# Nanobody substitutions against a Fimbriimonas ginsengisoli protein

The target was a putative restriction endonuclease domain-containing protein from Fimbriimonas ginsengisoli, and the sequence used may represent one domain of it. The site, made mostly of loops, was approached by a 121-residue nanobody.

Target sequence: MAGASRNQLELQSALATEIGAALKGRPCRLLGQDTKVWIDKTNVYFYPDATIACPPNFVDDANGVIDNPTVIFEVLSTGTATFDRSAKFADYRSLSSLRDYVLIDSERRVVEVFSLEDGEWLVRSYESGSMRIPSVNVDVDLDELYRHVVLK

Starting nanobody: QVQLVESGGGLVQAGGSLRLSCAASGFTSSIDKMWWYRQAPGKEREWVAAIKASTGKAWYADSVKGRFTISRDNAKNTVYLQMNSLKPEDTAVYYCNVTTEEEPDPDNGYWGQGTQVTVSA

Predicted complex (target, then binder):
């Protein structure tokens, strides 16, 4: 995998900080970008930028493989945005554990949260204030998330 | 109708042990996990331990690792919490929670009424 941009690194760090504090004392754990998610039905592995599982089921402890993400975070770049919105999300939706899929733009102050509600995936877009991740009852302040991100 | 019946709470001196039980009945869907939570006076409910019904894999909050053991009797649909080396900080009402494969989020799970554990200095 190609190296992450400065903005991607800052966004990944901010996710860990903001979400880690919110999950304290709960069974949910935030796992970083080296986590592998195994999709049993297709025998495919994905490498999300971050994930929350409640609690994580490591099917392979040594290689950091889980099969039960509740939330997937993808930090978008120009080269990946279409794939992350379409084909990758379709595969992730086959996981029965998944409840939220969060796309964070590294080049604009935009976050999209796709949430499973009553059997349907609904999207909410945020450009300010706090984004809501319903499955884990977490709010993330966009000012803190983008605090060290350099936008044109 | 789903029922969760907790038992085994009581008063114990610091350093002592207690074993909690929660018997689950009335589920029409497959059980995903059985959980223990606790709530001290004036504090929010916090997670303590979980066990996956199908595999017996267990998870623990950092504050109880090495002291508490969660286990399950598959034949009885009963979850246990063995609590050793109890501290005054463990004083709380302990709640059983059960999630199903259809609804694996414990916030939306089934809750018992709780059992009081009091650890005196």
């Amino acid at each position: 995998m190609a190296g992450a941009s400065r903005n991607q690194l800052e966004l990944q760090s901010a996710l860990a900080t903001e979400i880690g504090a919110a999950l304290k004392g709960r069974p949910c754990r935030l796992l970083g970008q080296d986590t592998k998610v195994w999709i049993d039905k297709t025998n495919v592995y994905f490498y999300p930028d971050a994930t929350i599982a409640c609690p994580p089921n490591f099917v392979d402890d040594a290689n950091g493989v889980i099969d039960n993400p509740t939330v997937i975070f993808e930090v978008l770049s120009t080269g990946t945005a279409t794939f992350d919105r379409s084909a990758k999300f379709a595969d992730y939706r086959s996981l029965s554990s998944l409840r939220d899929y969060v796309l964070i733009d590294s080049e604009r102050r935009v976050v999209e949260v796709f949430s499973l509600e009553d059997g349907e995936w609904l999207v909410r877009s945020y450009e300010s204030g706090s984004m809501r991740i319903p499955s884990v009852n977490v709010d993330v302040d966009l000012d803190e998330l983008y605090r060290h991100v350099v936008l044109k | 109708q789903v029922q969760l019946v907790e038992s085994g709470g009581g008063l114990v001196q610091a350093g002592g042990s207690l074993r909690l039980s929660c018997a689950a009945s009335g589920f029409t869907s497959s059980i995903d996990k059985m959980w223990w939570y606790r709530q001290a006076p004036g504090k929010e409910r916090e997670w303590v331990a979980a066990i996956k019904a199908s595999t017996g894999k267990a998870w623990y909050a950092d504050s109880v690792k090495g002291r508490f053991t969660i286990s399950r009797d598959n034949a009885k649909n009963t979850v246990y919490l063995q609590m050793n080396s109890l501290k005054p900080e463990d004083t709380a009402v302990y709640y059983c929670n059960v999630t199903t494969e259809e609804e694996p989020d414990p916030d939306n799970g089934y809750w018992g009424q709780g059992t009081q554990v009091t650890v005196s200095a």

Every structure and binding outcome here was computed rather than measured. Residues are numbered sequentially along each chain, without an antibody numbering scheme.

In the starting model, the binder's CDR1 laid Lys33 against target Pro55, and Trp35 against target Pro27 and Pro55. Framework Trp47 rested on target Arg26 and Pro27 and made a backbone-to-backbone hydrogen bond with Gly25. In CDR2, Trp59 covered target Pro55 and hydrogen-bonded to the backbone of Pro56. At each step a script made substitutions in the working design, meaning the best nanobody up to that point.

1. The first step put arginine in place of Glu102, leucine in place of Pro104 and glycine in place of Asp107, all in CDR3. Glu102 and Pro104 had grazed target Arg99, while Asp107 had no consistent partner. The variant was predicted to bind more weakly than the starting design, which was kept. It could not be placed reliably on the target, though an arginine near target Arg99 may have brought charge repulsion.

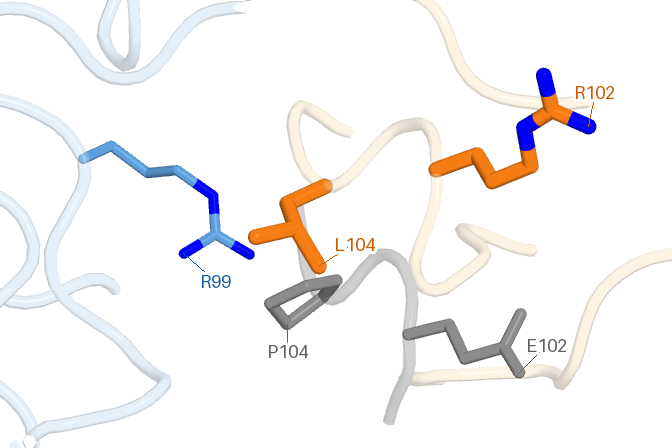
Leucine in place of Pro104 and arginine in place of Glu102 near target Arg99, with old side chains gray, new ones orange and target residues blue. Only one of the repeated predictions is pictured each time, with dashes for its possible hydrogen bonds; some don't hold up in repeat predictions, and the text doesn't count them.

2. Next came lysine in place of Trp59, histidine in place of Asp105 and tyrosine in place of Asp107. Trp59 had engaged target Pro55 and Pro56, and of the two CDR3 aspartates only Asp105 had reached the target, brushing Ser135. In predicted binding, the advantage stayed with the working design. No dependable pose emerged, and a flexible lysine was probably a poor substitute for a flat ring against proline.

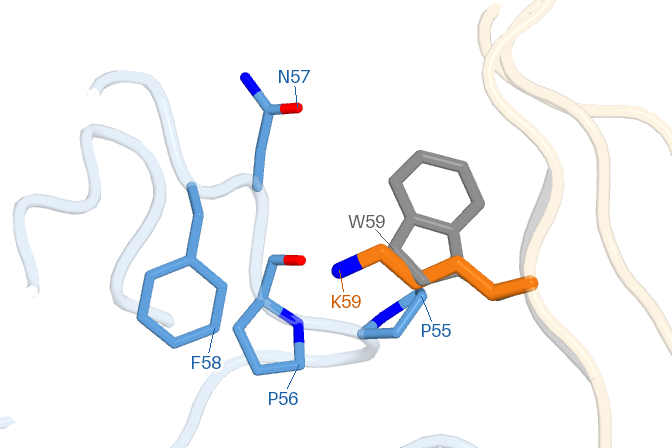
Lysine in place of Trp59, superposed, with target Pro55, Pro56, Asn57 and Phe58.

3. This step tried isoleucine in place of Trp35 and serine in place of Trp59, whose rings had together covered target Pro27 and Pro55. Judged against the working design, the variant's modelled hold was looser, and it was dropped. Its position was uncertain. Aromatic faces stack well on proline rings, so removing both indoles plausibly cost much of the packing.

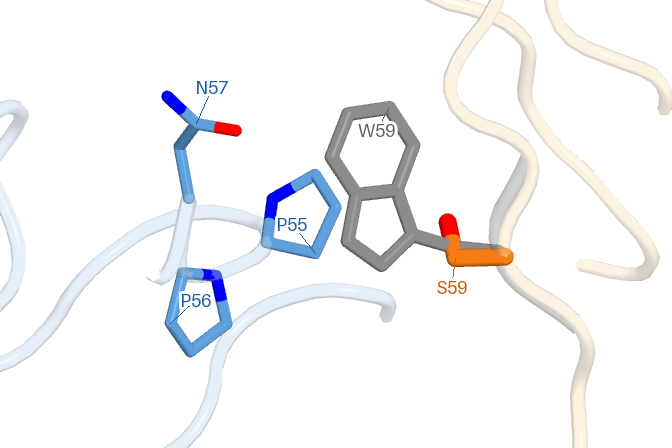
Serine in place of Trp59, superposed, with target Pro55, Pro56 and Asn57.

4. Serine in place of Lys33 came with asparagine in place of Asp105 and leucine in place of Asp107. Lys33 had leaned on target Pro55, Asp105 had skimmed target Ser135, and Asp107 had made no lasting contact. Computed binding after these substitutions was weaker, and the working design stood. The model gave no trustworthy contacts, but serine may have been too short to reach the proline.

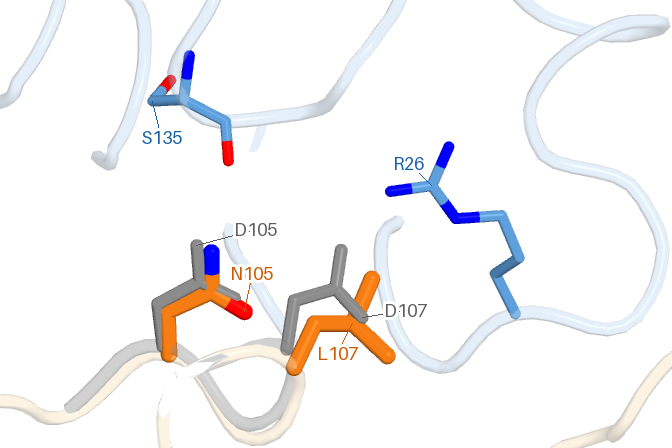
Asparagine in place of Asp105 and leucine in place of Asp107, superposed, with target Arg26 and Ser135.

5. The binder then received methionine in place of Lys57, in CDR2, and valine in place of Pro104. The lysine had lightly touched target Asn57 and Phe58, and the proline target Arg99. This binder was predicted to engage less tightly than the working design and was set aside. It had no well-defined pose, and such faint original contacts did little to explain the loss.

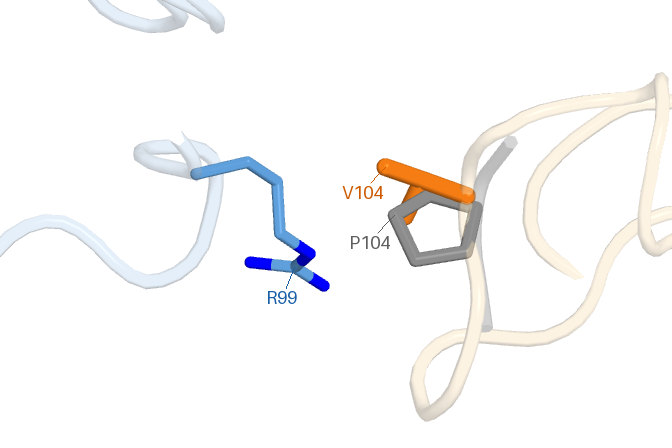
Valine in place of Pro104, superposed, with target Arg99.

6. Serine in place of Glu102 and asparagine in place of Pro104 changed two residues at the edge of target Arg99. In terms of predicted binding, the pair was a setback and was not kept. The complex was poorly defined. Losing a negative charge near the arginine, or the proline's restraint on the loop, could have been responsible.

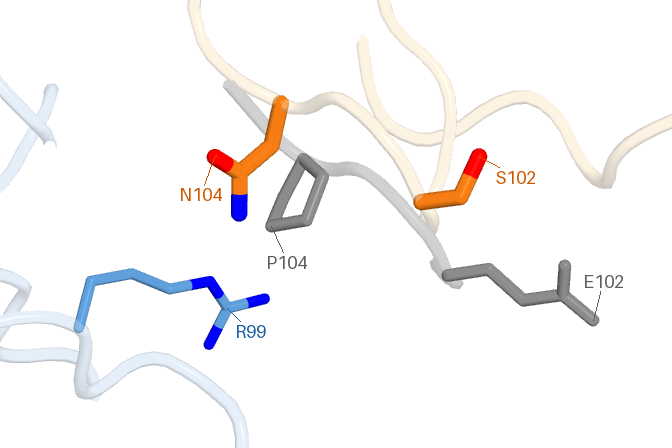
Asparagine in place of Pro104 and serine in place of Glu102, with target Arg99.

7. Further along CDR3 came aspartate in place of Pro106 and leucine in place of Asp107, where neither old residue had a steady partner. The variant was predicted to bind far more tightly and became the working design. Asp106 grazed target Pro27, Leu107 grazed target Arg26 and Asn137, and binder Lys57 gained a hydrogen bond to target Asn57. These additions seemed small for so large a gain, so the altered loop may have let the whole nanobody seat better. Leu107 had not been enough alongside the other substitutions of step 4.

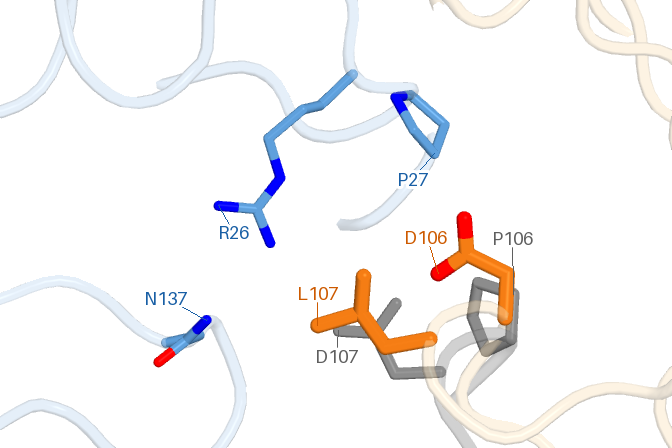
Leucine in place of Asp107 and aspartate in place of Pro106, with target Arg26, Pro27 and Asn137.

8. Asparagine in place of Trp59 was combined with serine in place of Asp105 and isoleucine in place of Leu107. Trp59 had lain against target Pro55 and Asn57 while bonding to the Pro56 backbone. Asp105 had brushed target Ser135, and Leu107 target Arg26 and Asn137. The predicted advantage went to the working design by a wide margin. The variant found no convincing pose, perhaps because asparagine can donate a hydrogen bond but lacks the indole's broad surface.

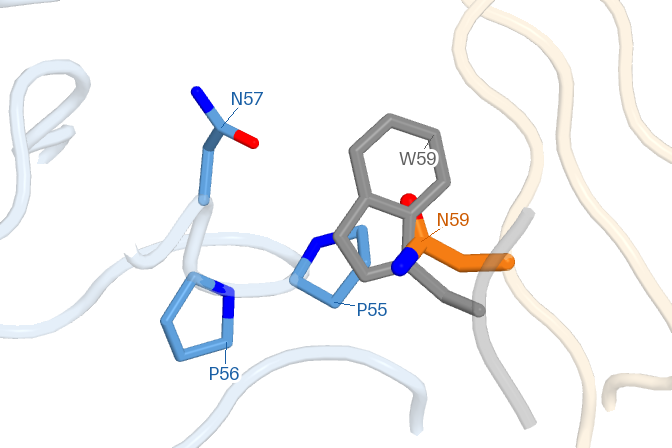
Asparagine in place of Trp59, with target Pro55, Pro56 and Asn57.

9. The next variant carried glutamate in place of Trp59, tyrosine in place of Asp106 and phenylalanine in place of Leu107. Trp59 had spanned target Pro55 to Asn57, while the CDR3 pair had just reached target Pro27, Arg26 and Asn137. Judged against the working design, its modelled hold was much looser, and it was discarded. No reliable contacts emerged. New rings in CDR3 apparently could not offset a charge replacing the ring in CDR2.

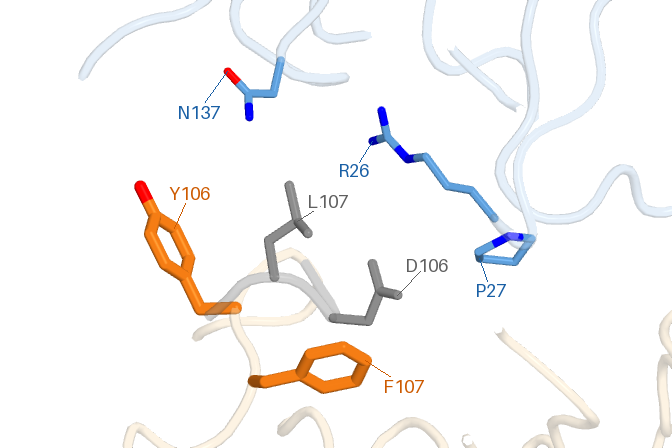
Tyrosine in place of Asp106 and phenylalanine in place of Leu107, superposed, with target Arg26, Pro27 and Asn137.

10. Arginine in place of Lys33 was paired with phenylalanine in place of Leu107. By then Lys33 only skimmed target Pro55, as Leu107 did target Arg26 and Asn137. Computed binding afterward was far weaker, leaving the working design unchanged. The pose was uncertain, and although either bulkier side chain might have crowded the interface, the contacts did not settle the cause.

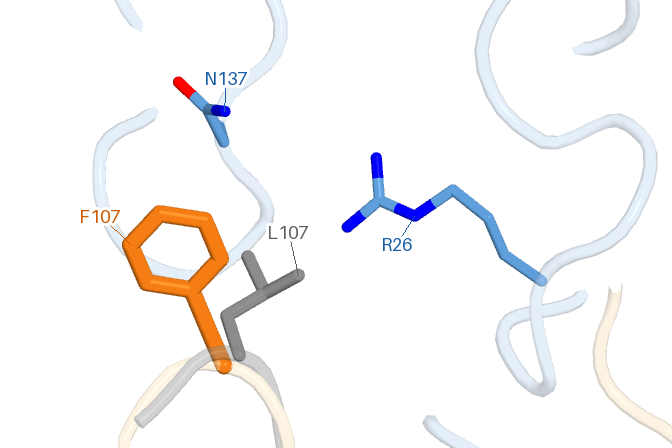
Phenylalanine in place of Leu107, superposed, with target Arg26 and Asn137.

11. The binder's CDR3 took serine in place of Thr99, serine in place of Glu103 and leucine in place of Pro104. Only the proline had met the target, glancing off Arg99. This binder was predicted to engage more tightly than the working design and replaced it. The pose shifted, and Leu104 settled against target Ser135 and Val136, while neither serine found a stable partner. Nonpolar packing by the leucine may have helped, but its effect could not be separated from that of the serines.

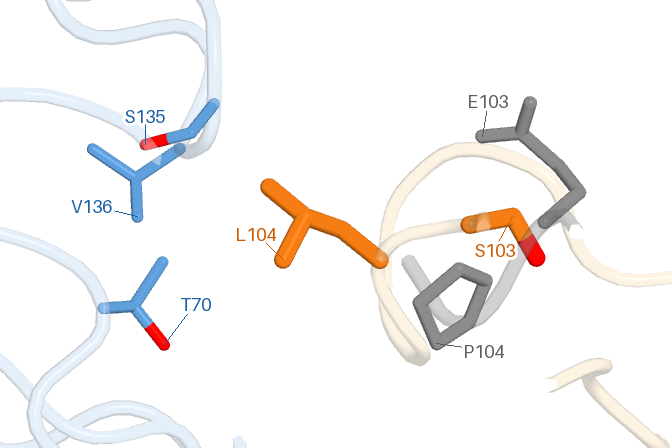
Leucine in place of Pro104 and serine in place of Glu103, superposed, with target Thr70, Ser135 and Val136.

12. Tyrosine in place of Ser103, alanine in place of Asp105 and aspartate in place of Asn108 altered three CDR3 residues that then lacked steady contacts. In terms of predicted binding this was an improvement, and it was carried forward. Tyr103 lay against target Pro27, Cys28 and Cys54, Ala105 brushed target Ser135, and Asp108 had no regular partner. Leu104 lost its packing on target Ser135 and Val136. The tyrosine plausibly outweighed that loss by covering more nonpolar surface, although it was not tested alone.

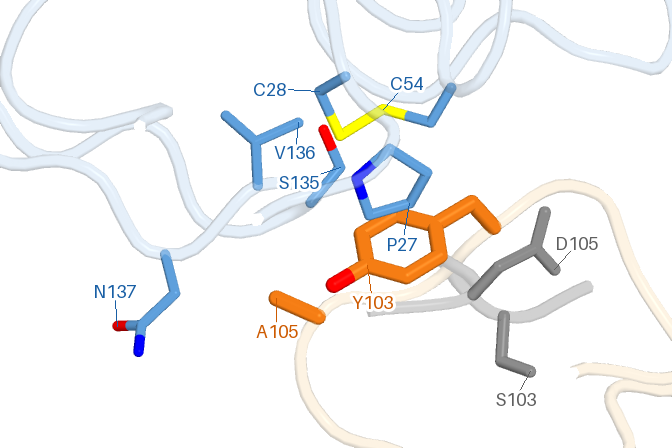
Tyrosine in place of Ser103 and alanine in place of Asp105, superposed, with target Pro27, Cys28, Cys54 and Ser135.

13. Isoleucine in place of Trp59 came with leucine in place of Tyr103. The tryptophan had engaged target Pro55 to Asn57, and the tyrosine target Pro27, Cys28 and Cys54. The variant was predicted to bind far more weakly than the working design and was dropped. It could not be positioned with confidence, suggesting that hydrophobicity without a flat ring was insufficient at one or both positions.

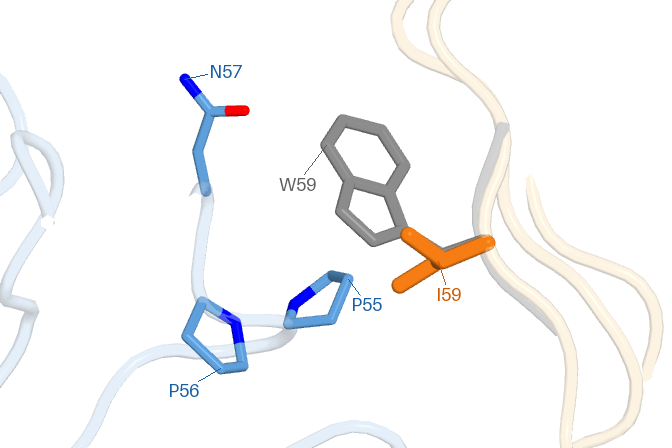
Isoleucine in place of Trp59, superposed, with target Pro55, Pro56 and Asn57.

14. This step put glutamate in place of Lys33, leucine in place of Lys57 and phenylalanine in place of Tyr103. Lys33 had grazed target Pro55, Lys57 had hydrogen-bonded to target Asn57, and Tyr103 had covered target Pro27, Cys28 and Cys54. The working design kept a large advantage in computed binding. The variant had no dependable pose. Leucine's side chain could not make the lysine's hydrogen bond, but the charge reversal or the missing tyrosine hydroxyl might also have mattered.

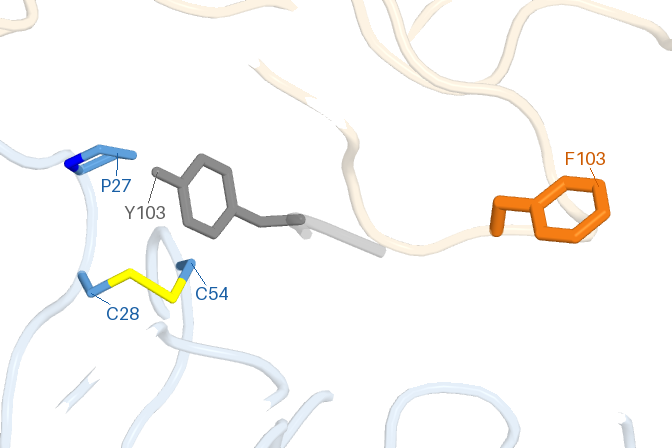
Phenylalanine in place of Tyr103, superposed, with target Pro27, Cys28 and Cys54.

15. Serine in place of Lys33 was tried with asparagine in place of Glu102 and proline in place of Leu104. Glu102 had rested on target Ser97, while Lys33 and Leu104 had lightly touched target Pro55 and Ser135, respectively. Against the working design, the modelled hold was much looser, and the variant was set aside. Its placement was unclear. The restored proline may have constrained the loop beside Tyr103, though the other substitutions could equally have contributed.

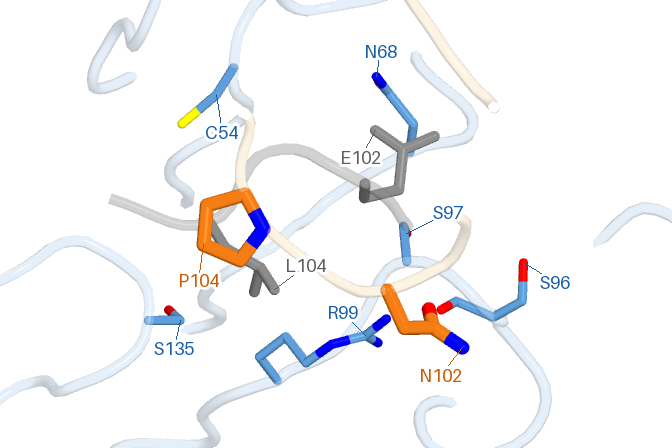
Asparagine in place of Glu102 and proline in place of Leu104, superposed, with target Ser97, Arg99 and Ser135.

16. CDR3 next received threonine in place of Tyr103, methionine in place of Leu104 and arginine in place of Ala105. The tyrosine had sat on target Pro27, Cys28 and Cys54, and the other two had skimmed target Ser135. Predicted binding after these substitutions was far weaker, so the working design stood. Thr103 held no steady contact, Met104 lay against target Ser97 and Arg99, and Arg105 met target Ser135 close to the positive charge of Arg132. The added packing apparently could not repay the lost ring and the likely repulsion.

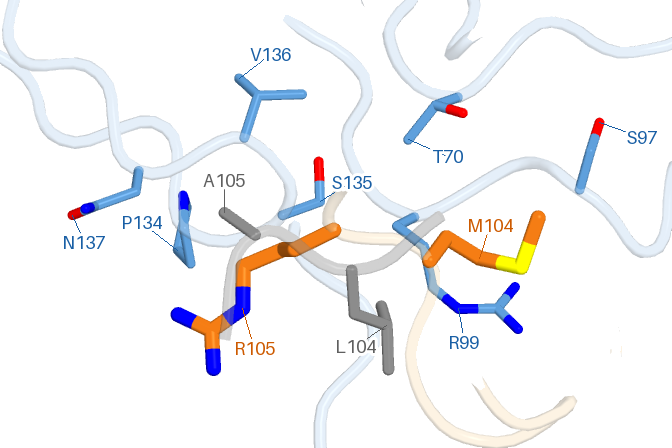
Methionine in place of Leu104 and arginine in place of Ala105, with target Ser97, Arg99 and Ser135.

17. Glycine in place of Trp59 accompanied arginine in place of Tyr103 and isoleucine in place of Leu104. The two rings had covered the target patches around Pro55 and Pro27, and Leu104 had brushed target Ser135. In terms of predicted binding, this was a large setback and was not kept. No credible pose remained, most likely because both aromatic contacts were removed together.

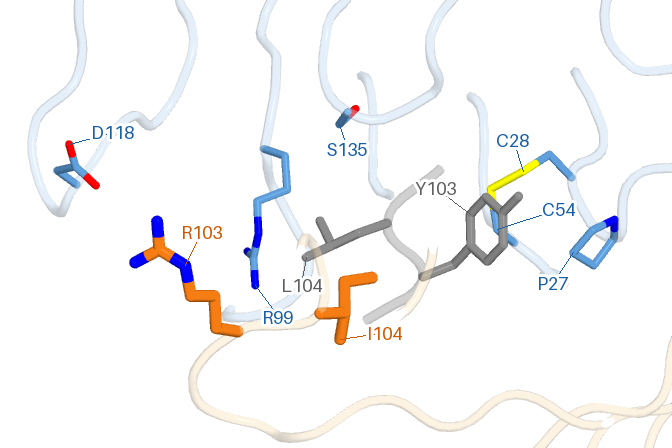
Arginine in place of Tyr103 and isoleucine in place of Leu104, superposed, with target Pro27, Cys28, Cys54 and Ser135.

The best design came from step 12 and included the substitutions of steps 7 and 11. It differed from the start only in CDR3, with Ser99, Tyr103, Leu104, Ala105, Asp106, Leu107 and Asp108. It was predicted to bind far better than the starting nanobody, although confidence in its modelled interface was only moderate.

Final nanobody: QVQLVESGGGLVQAGGSLRLSCAASGFTSSIDKMWWYRQAPGKEREWVAAIKASTGKAWYADSVKGRFTISRDNAKNTVYLQMNSLKPEDTAVYYCNVSTEEYLADLDGYWGQGTQVTVSA

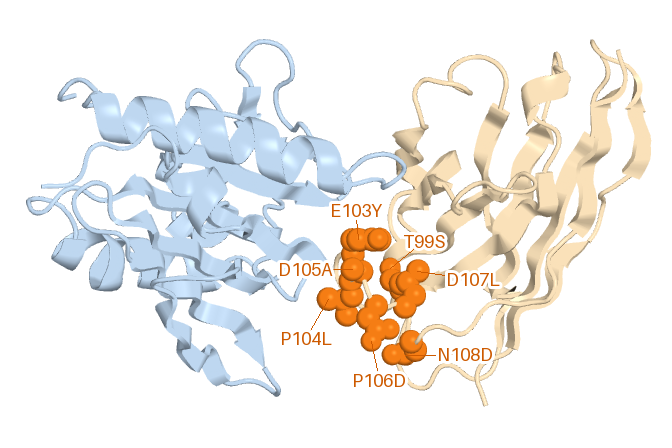
The final complex, with the target pale blue, the binder pale orange and side chains that differ from the start as orange spheres.

The predictions favored broad aromatic side chains over the target's prolines: binder Trp35 on Pro27 and Pro55, Trp47 on Arg26 and Pro27, Trp59 on Pro55 and Asn57, and Tyr103 on Pro27, Cys28 and Cys54. Hydrogen bonds joined binder Trp47 and Trp59 to the target backbone, and binder Lys57 to target Asn57. Three binder glutamates completed the interface, with Glu101 forming a salt bridge to target Arg99, Glu102 resting on target Ser97 and framework Glu46 on target Gly25.

The predictions disfavored every variant that replaced binder Trp59, Tyr103, Lys33, Lys57 or Glu102, as well as those that put arginine near target Arg99 or Arg132. Because substitutions always came in groups, each individual preference remains an inference. Overall, the models favored keeping the tryptophans and both lysines, while reshaping CDR3 without its two prolines and with a tyrosine against the target's proline and cysteine patch.